# Antibody design against a Rhizobium acyl carrier protein

The target was acyl carrier protein from Rhizobium: MSDVAERVKKTIAGYLDIPTDDVSDRASFSDDLGLDSLAMMELVIAFEEEFSVEFDDRSVEATKTVADAIAAVSALCSPPE

The starting antibody Fv, numbered sequentially along each chain, was: VH: QVQLVQSGAEVKKPGSSVKVSCKASGGSISSSTVSWVRQAPGQGLEWMGWILPRFDAANYAQKFQGRVIITADESSNTAYMELNSLKSEDTAVYYCAKRRRPGPGPGGPSLGFALDIWGQGTMVTVSS VL: DIVLTQTPLSLPVSLGDQASISCRSSQSLLRGGRHNYLHWYLQKPGQSPKLLIYKASNRASGVPDRFSGSGSGTDFTLKISRVEAEDLGVYFCSQSDSSSPITFGAGTKLELK

The predicted pose of the binder on its target:
């Protein structure tokens, strides 16, 4: 598991107050983890603070699973060429 | 640690408006929702609404819909609650409150959505 | 809106007594089979509310262990094993999650006999 992936999962686990091992890459934030839109927006803020990045509105809307979050954060942490 | 400091007491006439400020220090106003809760003299607590400043998202209790406007200014680290068309029954102490951000690290366990951080309260008196 | 019904509304005690306050919710507060989003606050005269118990049973930082919370779903209890003078005031239960408006119980005034 990459450093970004592990840190994303730890951030999710901390927000939800659950064990990190319970955070599956395939889990849907709404269907599997029970987040509504407010909770999801707060979780995005937690990602922004952990990784010192900013999500735009399209990235927020596109982030529906844990894997999506890992991909989004990974992309935001990579410098453009 | 986050602290919330509110603007001072106000005396208003019926039909006017009040705008109460809530300035955060020791942390960002934007990190989680800021709720506004009021308490009439001798009465219980009544939630009015919240704002999540990072996304300029607000939600209001149905009782106050159309009369309350909750805003925030991230550059001044301050949230605001404006209540319009004041009536004598709006006489109350108005609190801002927010939850401590949950997360990993030495900051402690997640509090979920409990309101851990409260401003000192702002007395608003509505009288003729 | 979720209605929270506290009983009793007034609880006269002597110092050293045990005290027990009930909060009943109109809907289950258990989310995801994991956490009950029911919280307890104490408000002393002239002060802001102070968080005592979060998510039914967890003591907030600095809260003495004579305070305990229990319950799940719709029925919750706050207990104080030995009431001290600093415990006097009004206790509120509250529910708050992201799916519904925050609501409070009417309060229980803990006061000396």
């Amino acid at each position: 598991m990459s450093d970004v992936a592990e840190r994303v999962k730890k951030t999710i686990a901390g927000y939800l107050d659950i064990p990190t091992d319970d955070v599956s890459d395939r889990a849907s934030f709404s269907d599997d983890l029970g987040l509504d839109s407010l909770a999801m927006m707060e979780l995005v803020i937690a990602f922004e603070e952990e990784f010192s990045v900013e999500f735009d509105d399209r990235s927020v809307e596109a982030t529906k699973t844990v894997a999506d979050a890992i991909a989004a954060v990974s992309a935001l942490c990579s410098p453009p060429e | 640690q986050v602290q919330l400091v509110q603007s001072g007491a106000e005396v208003k006439k019926p039909g006017s408006s009040v705008k109460v400020s809530c300035k955060a220090s020791g942390g960002s106003i934007s990190s989680s929702t800021v709720s506004w809760v009021r308490q009439a003299p001798g009465q219980g607590l009544e939630w009015m609404g919240w704002i999540l400043p990072r996304f300029d998202a607000a939600n209001y209790a149905q009782k106050f819909q159309g009369r309350v406007i909750i805003t925030a200014d991230e550059s001044s680290n301050t949230a605001y609650m404006e209540l319009n068309s004041l009536k004598s029954e709006d006489t109350a102490v108005y609190y801002c409150a927010k939850r401590r951000r949950p997360g990993p690290g030495p900051g402690g366990p997640s509090l979920g959505f409990a309101l851990d951080i409260w401003g000192q309260g702002t007395m608003v008196t509505v009288s003729s | 809106d979720i209605v929270l019904t506290q009983t009793p509304l007034s609880l006269p005690v002597s110092l050293g007594d045990q005290a027990s306050i009930s909060c009943r919710s109109s809907q289950s507060l258990l989310r995801g089979g994991r956490h009950n989003y029911l919280h307890w606050y104490l408000q002393k005269p002239g002060q802001s509310p102070k968080l005592l118990i979060y998510k039914a049973s967890n003591r907030a930082s600095g809260v003495p262990d004579r305070f305990s919370g229990s319950g799940s779903g719709t029925d919750f209890t706050l207990k104080i094993s030995r009431v001290e003078a600093e415990d006097l005031g009004v206790y509120f239960c509250s529910q708050s999650d992201s799916s519904s408006p925050i609501t409070f119980g009417a309060g229980t005034k803990l006061e000396l006999k």

All structures here, and every gain, loss or lack of change in binding, were computed rather than measured.

## Target Y15 and the CDR-H2 loop

The starting design served as the first reference. The first mutant combined F to Y at heavy-chain position 113 with S to A at light-chain position 99. F113 had rested against target Y15, and S99 had made a backbone hydrogen bond to target D36.

The modelled interaction stayed about the same, so the reference was kept. Y113 only grazed target Y15, A39 and E42, and A99 lost the hydrogen bond. Heavy-chain P109 reached target D17, which may have compensated.

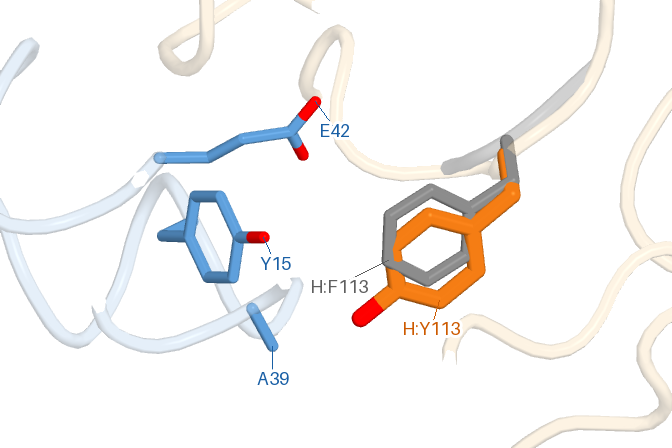
Heavy-chain F to Y at position 113 near target Y15, A39 and E42, with the old side chain gray, the new one orange and target residues blue. Dashes in these pictures mark polar contacts in a single prediction; the text follows the consensus of the predictions, so the two can differ.

Next came L to R at heavy-chain position 52 and F to I at heavy-chain position 55. L52 had lain against target M41, E42 and I45, while F55 had covered target M41, V44, I45 and V60.

The modelled interaction became far weaker, and the antibody could not be placed reliably. This largely hydrophobic patch probably suited neither a buried charge nor a smaller side chain, though the two effects were not separated.

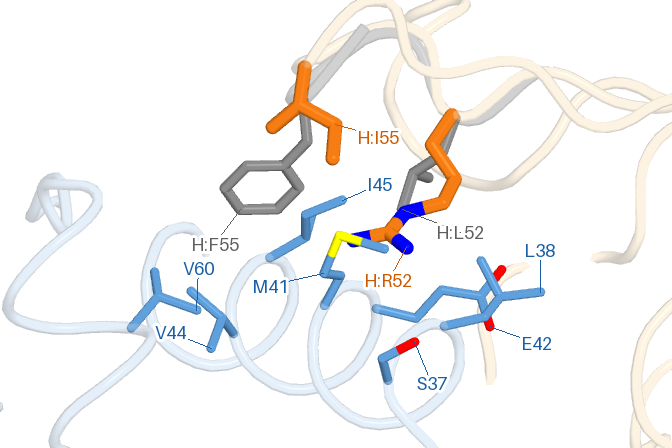
Heavy-chain L to R at position 52 and F to I at position 55, overlaid on the reference pose near target M41, V44, I45 and V60.

Another mutant paired the same L to R at heavy-chain position 52 with S to D at heavy-chain position 31, where serine had brushed target I45 and E49.

Again the modelled interaction weakened sharply, leaving no dependable placement. The shared arginine was the likeliest cause, although D31 might also have been repelled by target E49.

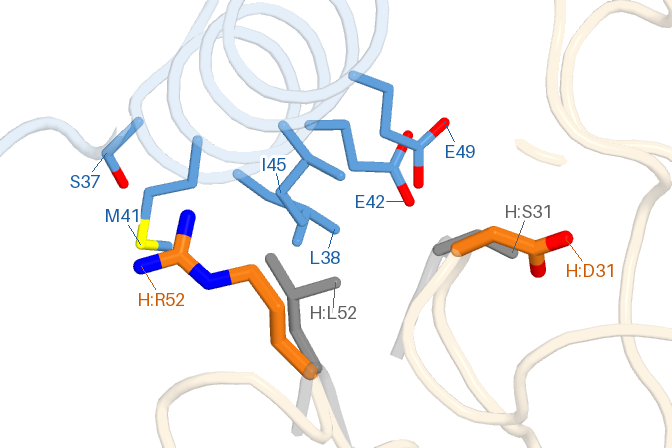
Heavy-chain L to R at position 52 and S to D at position 31, overlaid on the reference pose near target M41, E42, I45 and E49.

R to Y at heavy-chain position 54 was tried alone. The arginine had leaned on target I45, formed a salt bridge with target E48 and hydrogen-bonded to the backbone of target F55.

This mutation left the modelled interaction much weaker and the binding geometry uncertain. Tyrosine could offer nonpolar surface, but presumably could not replace arginine's positive charge and hydrogen-bonding reach.

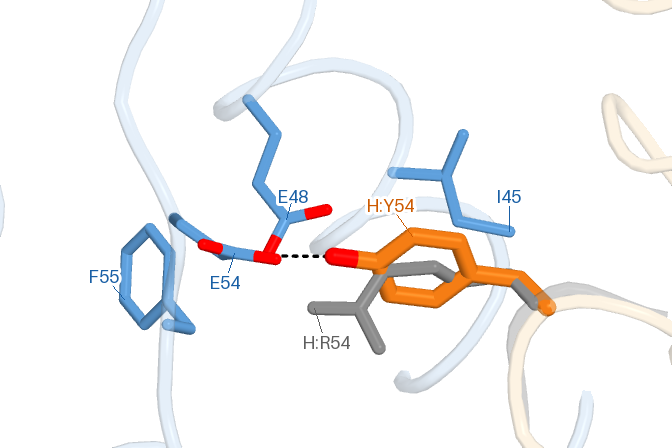
Heavy-chain R to Y at position 54, with target I45, E48, E54 and F55.

## The heavy-chain loops around target I45 and E49

The following mutant carried R to N at heavy-chain position 101 and G to S at heavy-chain position 103. R101 had formed a salt bridge with target E49, and G103 had skimmed target G14.

Little changed in the modelled interaction. N101 hardly reached E49, S103 made no lasting contact, and light-chain R34 lost its salt bridge to target D22. Neither salt bridge seemed essential, perhaps because exposed ion pairs compete with water.

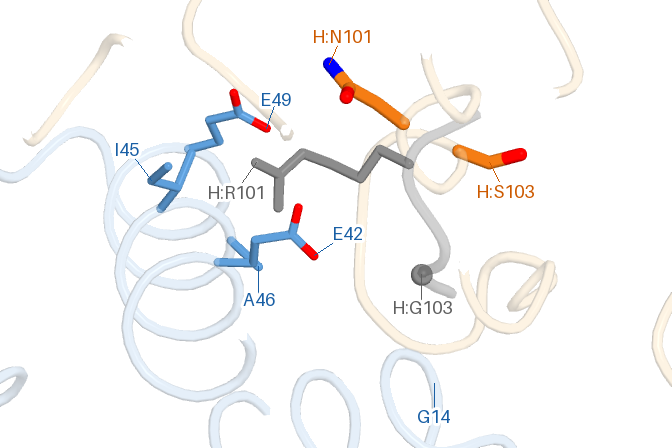
Heavy-chain R to N at position 101 and G to S at position 103, with target G14, E42, I45, A46 and E49.

G to A at heavy-chain position 103 altered only that glycine beside target G14.

The modelled interaction held steady. A103 lightly touched target G14 and Y15, and heavy-chain A57 met target M41. Position 103 apparently had room for a small side chain but little to gain from one.

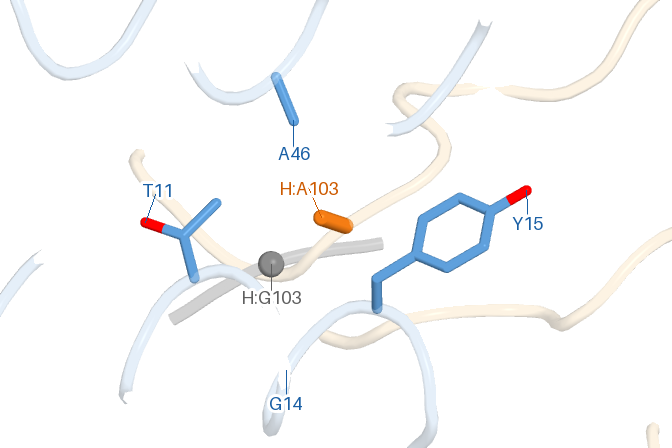
Heavy-chain G to A at position 103, with target T11, G14, Y15 and A46.

S to Y at heavy-chain position 31 put a ring where serine had just reached target I45 and E49.

The modelled interaction was essentially unchanged. Y31 settled against I45 and heavy-chain A57 against target M41, but heavy-chain T33 and L52 lost contacts with target E42, possibly cancelling the gain.

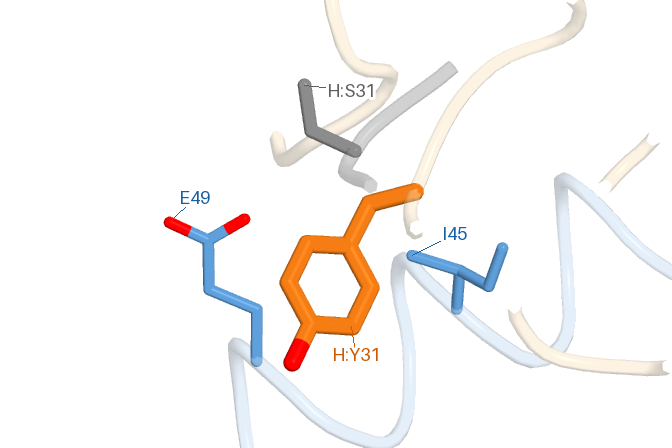
Heavy-chain S to Y at position 31, with target I45 and E49.

S to T at heavy-chain position 31 added only a methyl group to the same lightly engaged serine.

It made no appreciable difference to the modelled interaction. T31 also reached target I45, and heavy-chain A57 again met target M41. Extra nonpolar contact here seemed insufficient by itself.

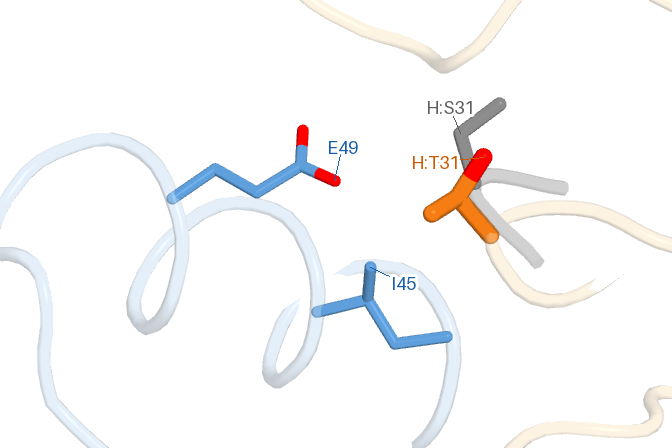
Heavy-chain S to T at position 31, with target I45 and E49.

R to E at heavy-chain position 54 was then combined with R to N at heavy-chain position 101. These arginines had paired with target E48 and E49, respectively.

A much weaker modelled interaction resulted, with no trustworthy structure. Since N101 had been tolerated earlier, suspicion fell on E54, which would put a negative charge beside target E48.

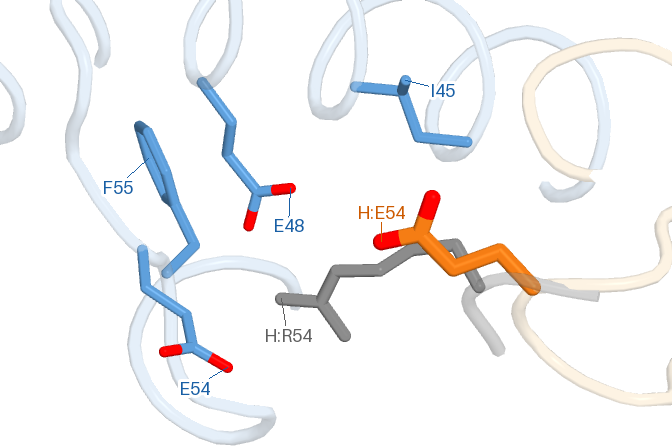
Heavy-chain R to E at position 54, with target I45, E48, E54 and F55.

R to Y at heavy-chain position 54 returned alongside F to H at heavy-chain position 113. The original residues had engaged target I45, E48 and F55, and target Y15, respectively.

The modelled interaction was far weaker and the placement unresolved. Y54 alone had done the same, so this revealed little about histidine. The starting design remained the reference.

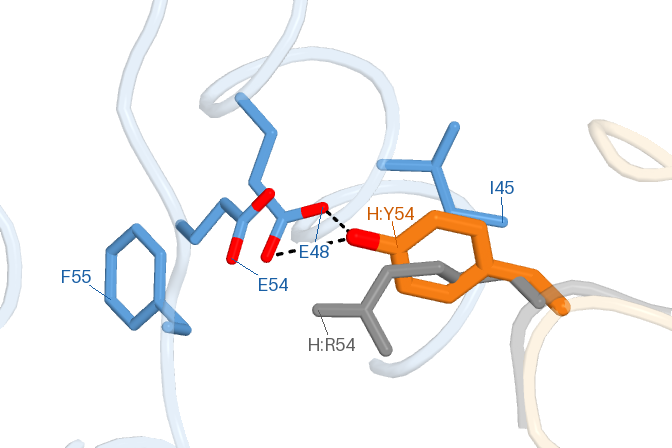
Heavy-chain R to Y at position 54 in the double mutant, with target I45, E48, E54 and F55.

## Target E42 and the edges of the site

R to Y at heavy-chain position 99 replaced an arginine that had formed a salt bridge with target E42.

The modelled interaction grew stronger, and this mutant became the reference. Y99 both hydrogen-bonded to E42 and lay against it. Heavy-chain R101 gained contact with target Y15 and E42, and heavy-chain A57 with target M41, while light-chain S98 and S99 lost hydrogen bonds to target D36. A close-fitting neutral donor apparently served E42 better than an opposite charge, perhaps also by making room for R101.

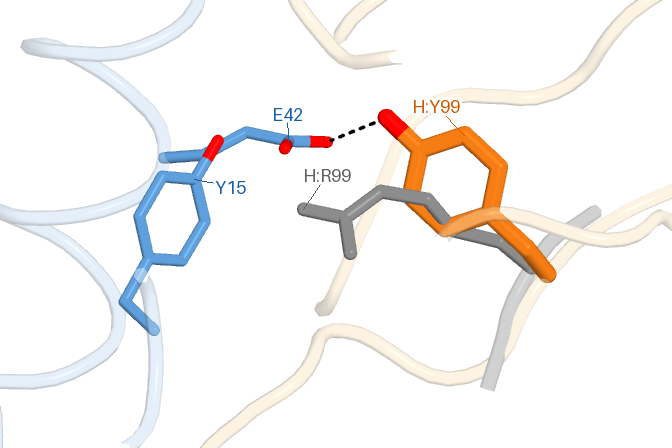
Heavy-chain R to Y at position 99, with target Y15 and E42.

Onto this reference went S to N at heavy-chain position 30 and R to Y at light-chain position 34. S30 had grazed target I45, while R34 had touched target I18 and P19 and paired with target D22.

The modelled interaction was about as strong as before, and neither mutation was kept. N30 remained marginal. Y34 retained the I18 and P19 contacts and hydrogen-bonded to D22, plausibly standing in for arginine.

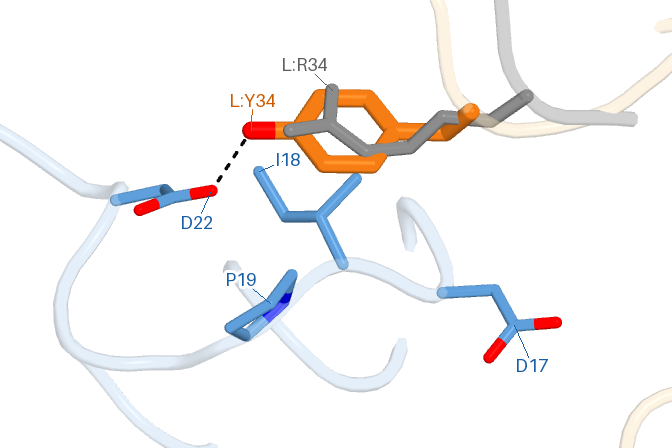
Light-chain R to Y at position 34, with target D17, I18, P19 and D22.

S to R at heavy-chain position 31 arrived with S to N at heavy-chain position 110. The first serine had brushed target I45 and E49, the second target D17.

Together they strengthened the modelled interaction, and both entered the reference. R31 lay along I45 and formed salt bridges with target E48 and E49, while N110 hydrogen-bonded to the backbone of target G14. Arginine offered a charge that tyrosine and threonine had lacked at position 31, but either mutation could have supplied the gain.

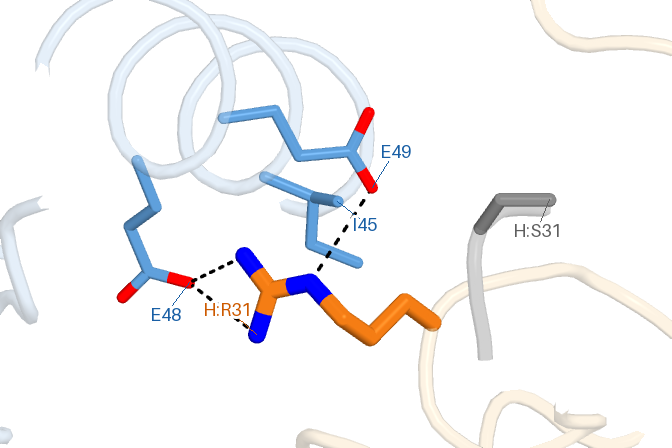
Heavy-chain S to R at position 31, with target I45, E48 and E49.

The next mutant had A to F at heavy-chain position 57 and F to L at heavy-chain position 113. A57 had touched target M41, and F113 target Y15.

The modelled interaction weakened, so both were dropped. F57 reached target L38 as well as M41, but L113 lost hold of Y15, and heavy-chain R101 left target Y15 and E42. Losing support around Y15 may have outweighed the added contact, though F57 itself could have contributed.

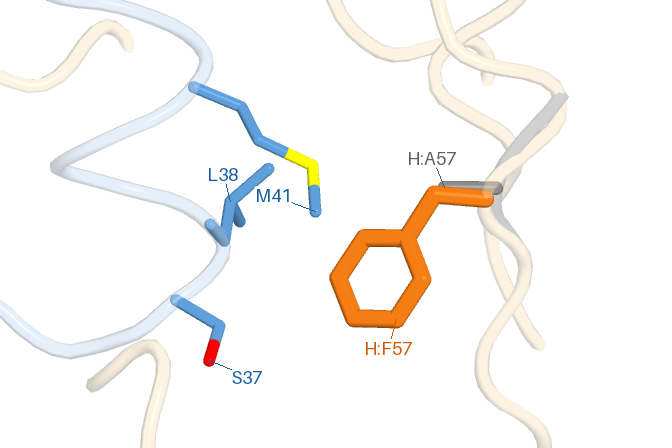
Heavy-chain A to F at position 57, with target S37, L38 and M41.

N to E at heavy-chain position 110 was paired with R to T at light-chain position 34. N110 had bonded to the target G14 backbone, and R34 had engaged target I18, P19 and D22.

The modelled interaction came out weaker, and the reference stood. Neither new residue kept a persistent contact, the antibody shifted, and heavy-chain R101 again left target Y15 and E42. Glutamate cannot donate a hydrogen bond as asparagine does, and threonine was probably too short to reach the target.

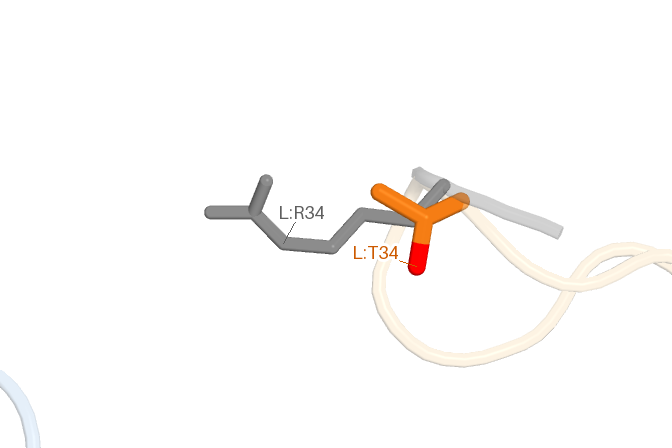
Light-chain R to T at position 34, with the reference overlaid on the mutant's pose and no target residue near enough to draw.

T to V at heavy-chain position 33 accompanied G to N at light-chain position 33. The threonine had hydrogen-bonded to target E42, whereas the glycine had made no regular contact.

A stronger modelled interaction made this mutant the reference. V33 nestled against E42, and N33 hydrogen-bonded to the backbone of target L16. Light-chain S99 regained its bond to target D36, while light-chain R34 let go of the target. With heavy-chain Y99 already bonding to E42, the threonine hydroxyl may have been dispensable, but neither mutation was tested alone.

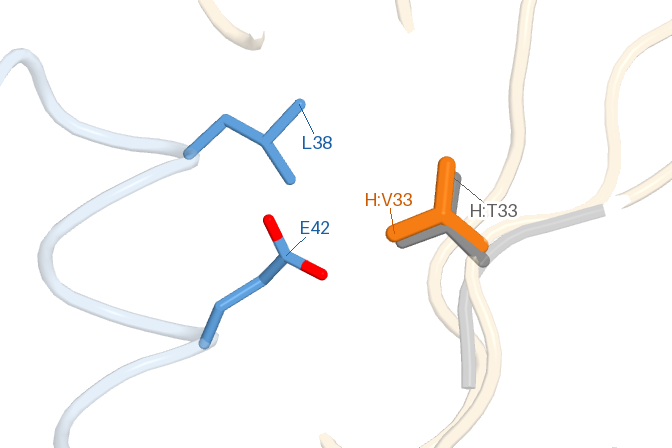
Heavy-chain T to V at position 33, with target L38 and E42.

V to T at heavy-chain position 33 was then tried with P to R at heavy-chain position 102. V33 had sat against target E42, and P102 against target Y15.

The modelled interaction became much weaker, and both were discarded. T33 touched target L38 instead. R102 contacted Y15 and bonded to its backbone, but heavy-chain R101 and F113 both lost Y15. Because earlier references had accommodated T33, the likelier cause was losing the rigid proline that may have shaped CDR-H3.

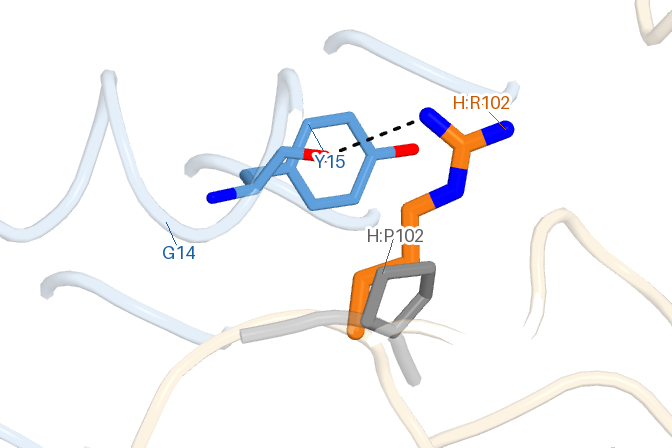
Heavy-chain P to R at position 102, with target G14 and Y15.

## What this target wants from a binder

The best design overall carried heavy-chain R31, V33, Y99 and N110 and light-chain N33. Its modelled interaction was far stronger than that of the starting design, and its interface was predicted with confidence.

Its sequence was: VH: QVQLVQSGAEVKKPGSSVKVSCKASGGSISRSVVSWVRQAPGQGLEWMGWILPRFDAANYAQKFQGRVIITADESSNTAYMELNSLKSEDTAVYYCAKYRRPGPGPGGPNLGFALDIWGQGTMVTVSS VL: DIVLTQTPLSLPVSLGDQASISCRSSQSLLRGNRHNYLHWYLQKPGQSPKLLIYKASNRASGVPDRFSGSGSGTDFTLKISRVEAEDLGVYFCSQSDSSSPITFGAGTKLELK

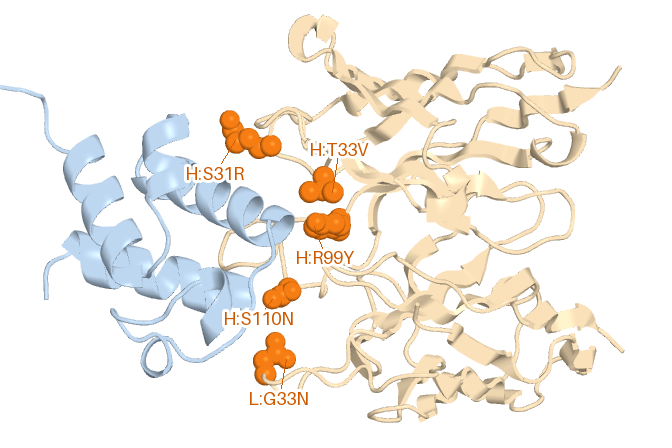
The whole final complex, with the target pale blue, the antibody pale orange and side chains that differ from the start as orange spheres.

The predictions favored hydrophobic cover for target M41, V44 and I45, supplied by heavy-chain L52 and F55. Heavy-chain W50 covered target L38 but was never varied. Beside this patch, they favored arginine at heavy-chain position 54 for target E48 and the target F55 backbone. Arginine at heavy-chain position 31, reaching target E49, belonged to a favorable pair.

At target E42, they preferred tyrosine to arginine at heavy-chain position 99, with heavy-chain V33 alongside. Around target Y15, they favored keeping heavy-chain P102 and an aromatic ring at heavy-chain position 113. Asparagines able to bond to the target backbone, at heavy-chain position 110 and light-chain position 33, each came in a favorable pair, although the N110 bond was not evident in the final model.

The predictions argued most clearly against replacing heavy-chain R54. From combined mutations, they also warned against a charge at heavy-chain position 52, new acidic residues facing this acidic surface, and changes that loosened the hold of CDR-H3 on target Y15.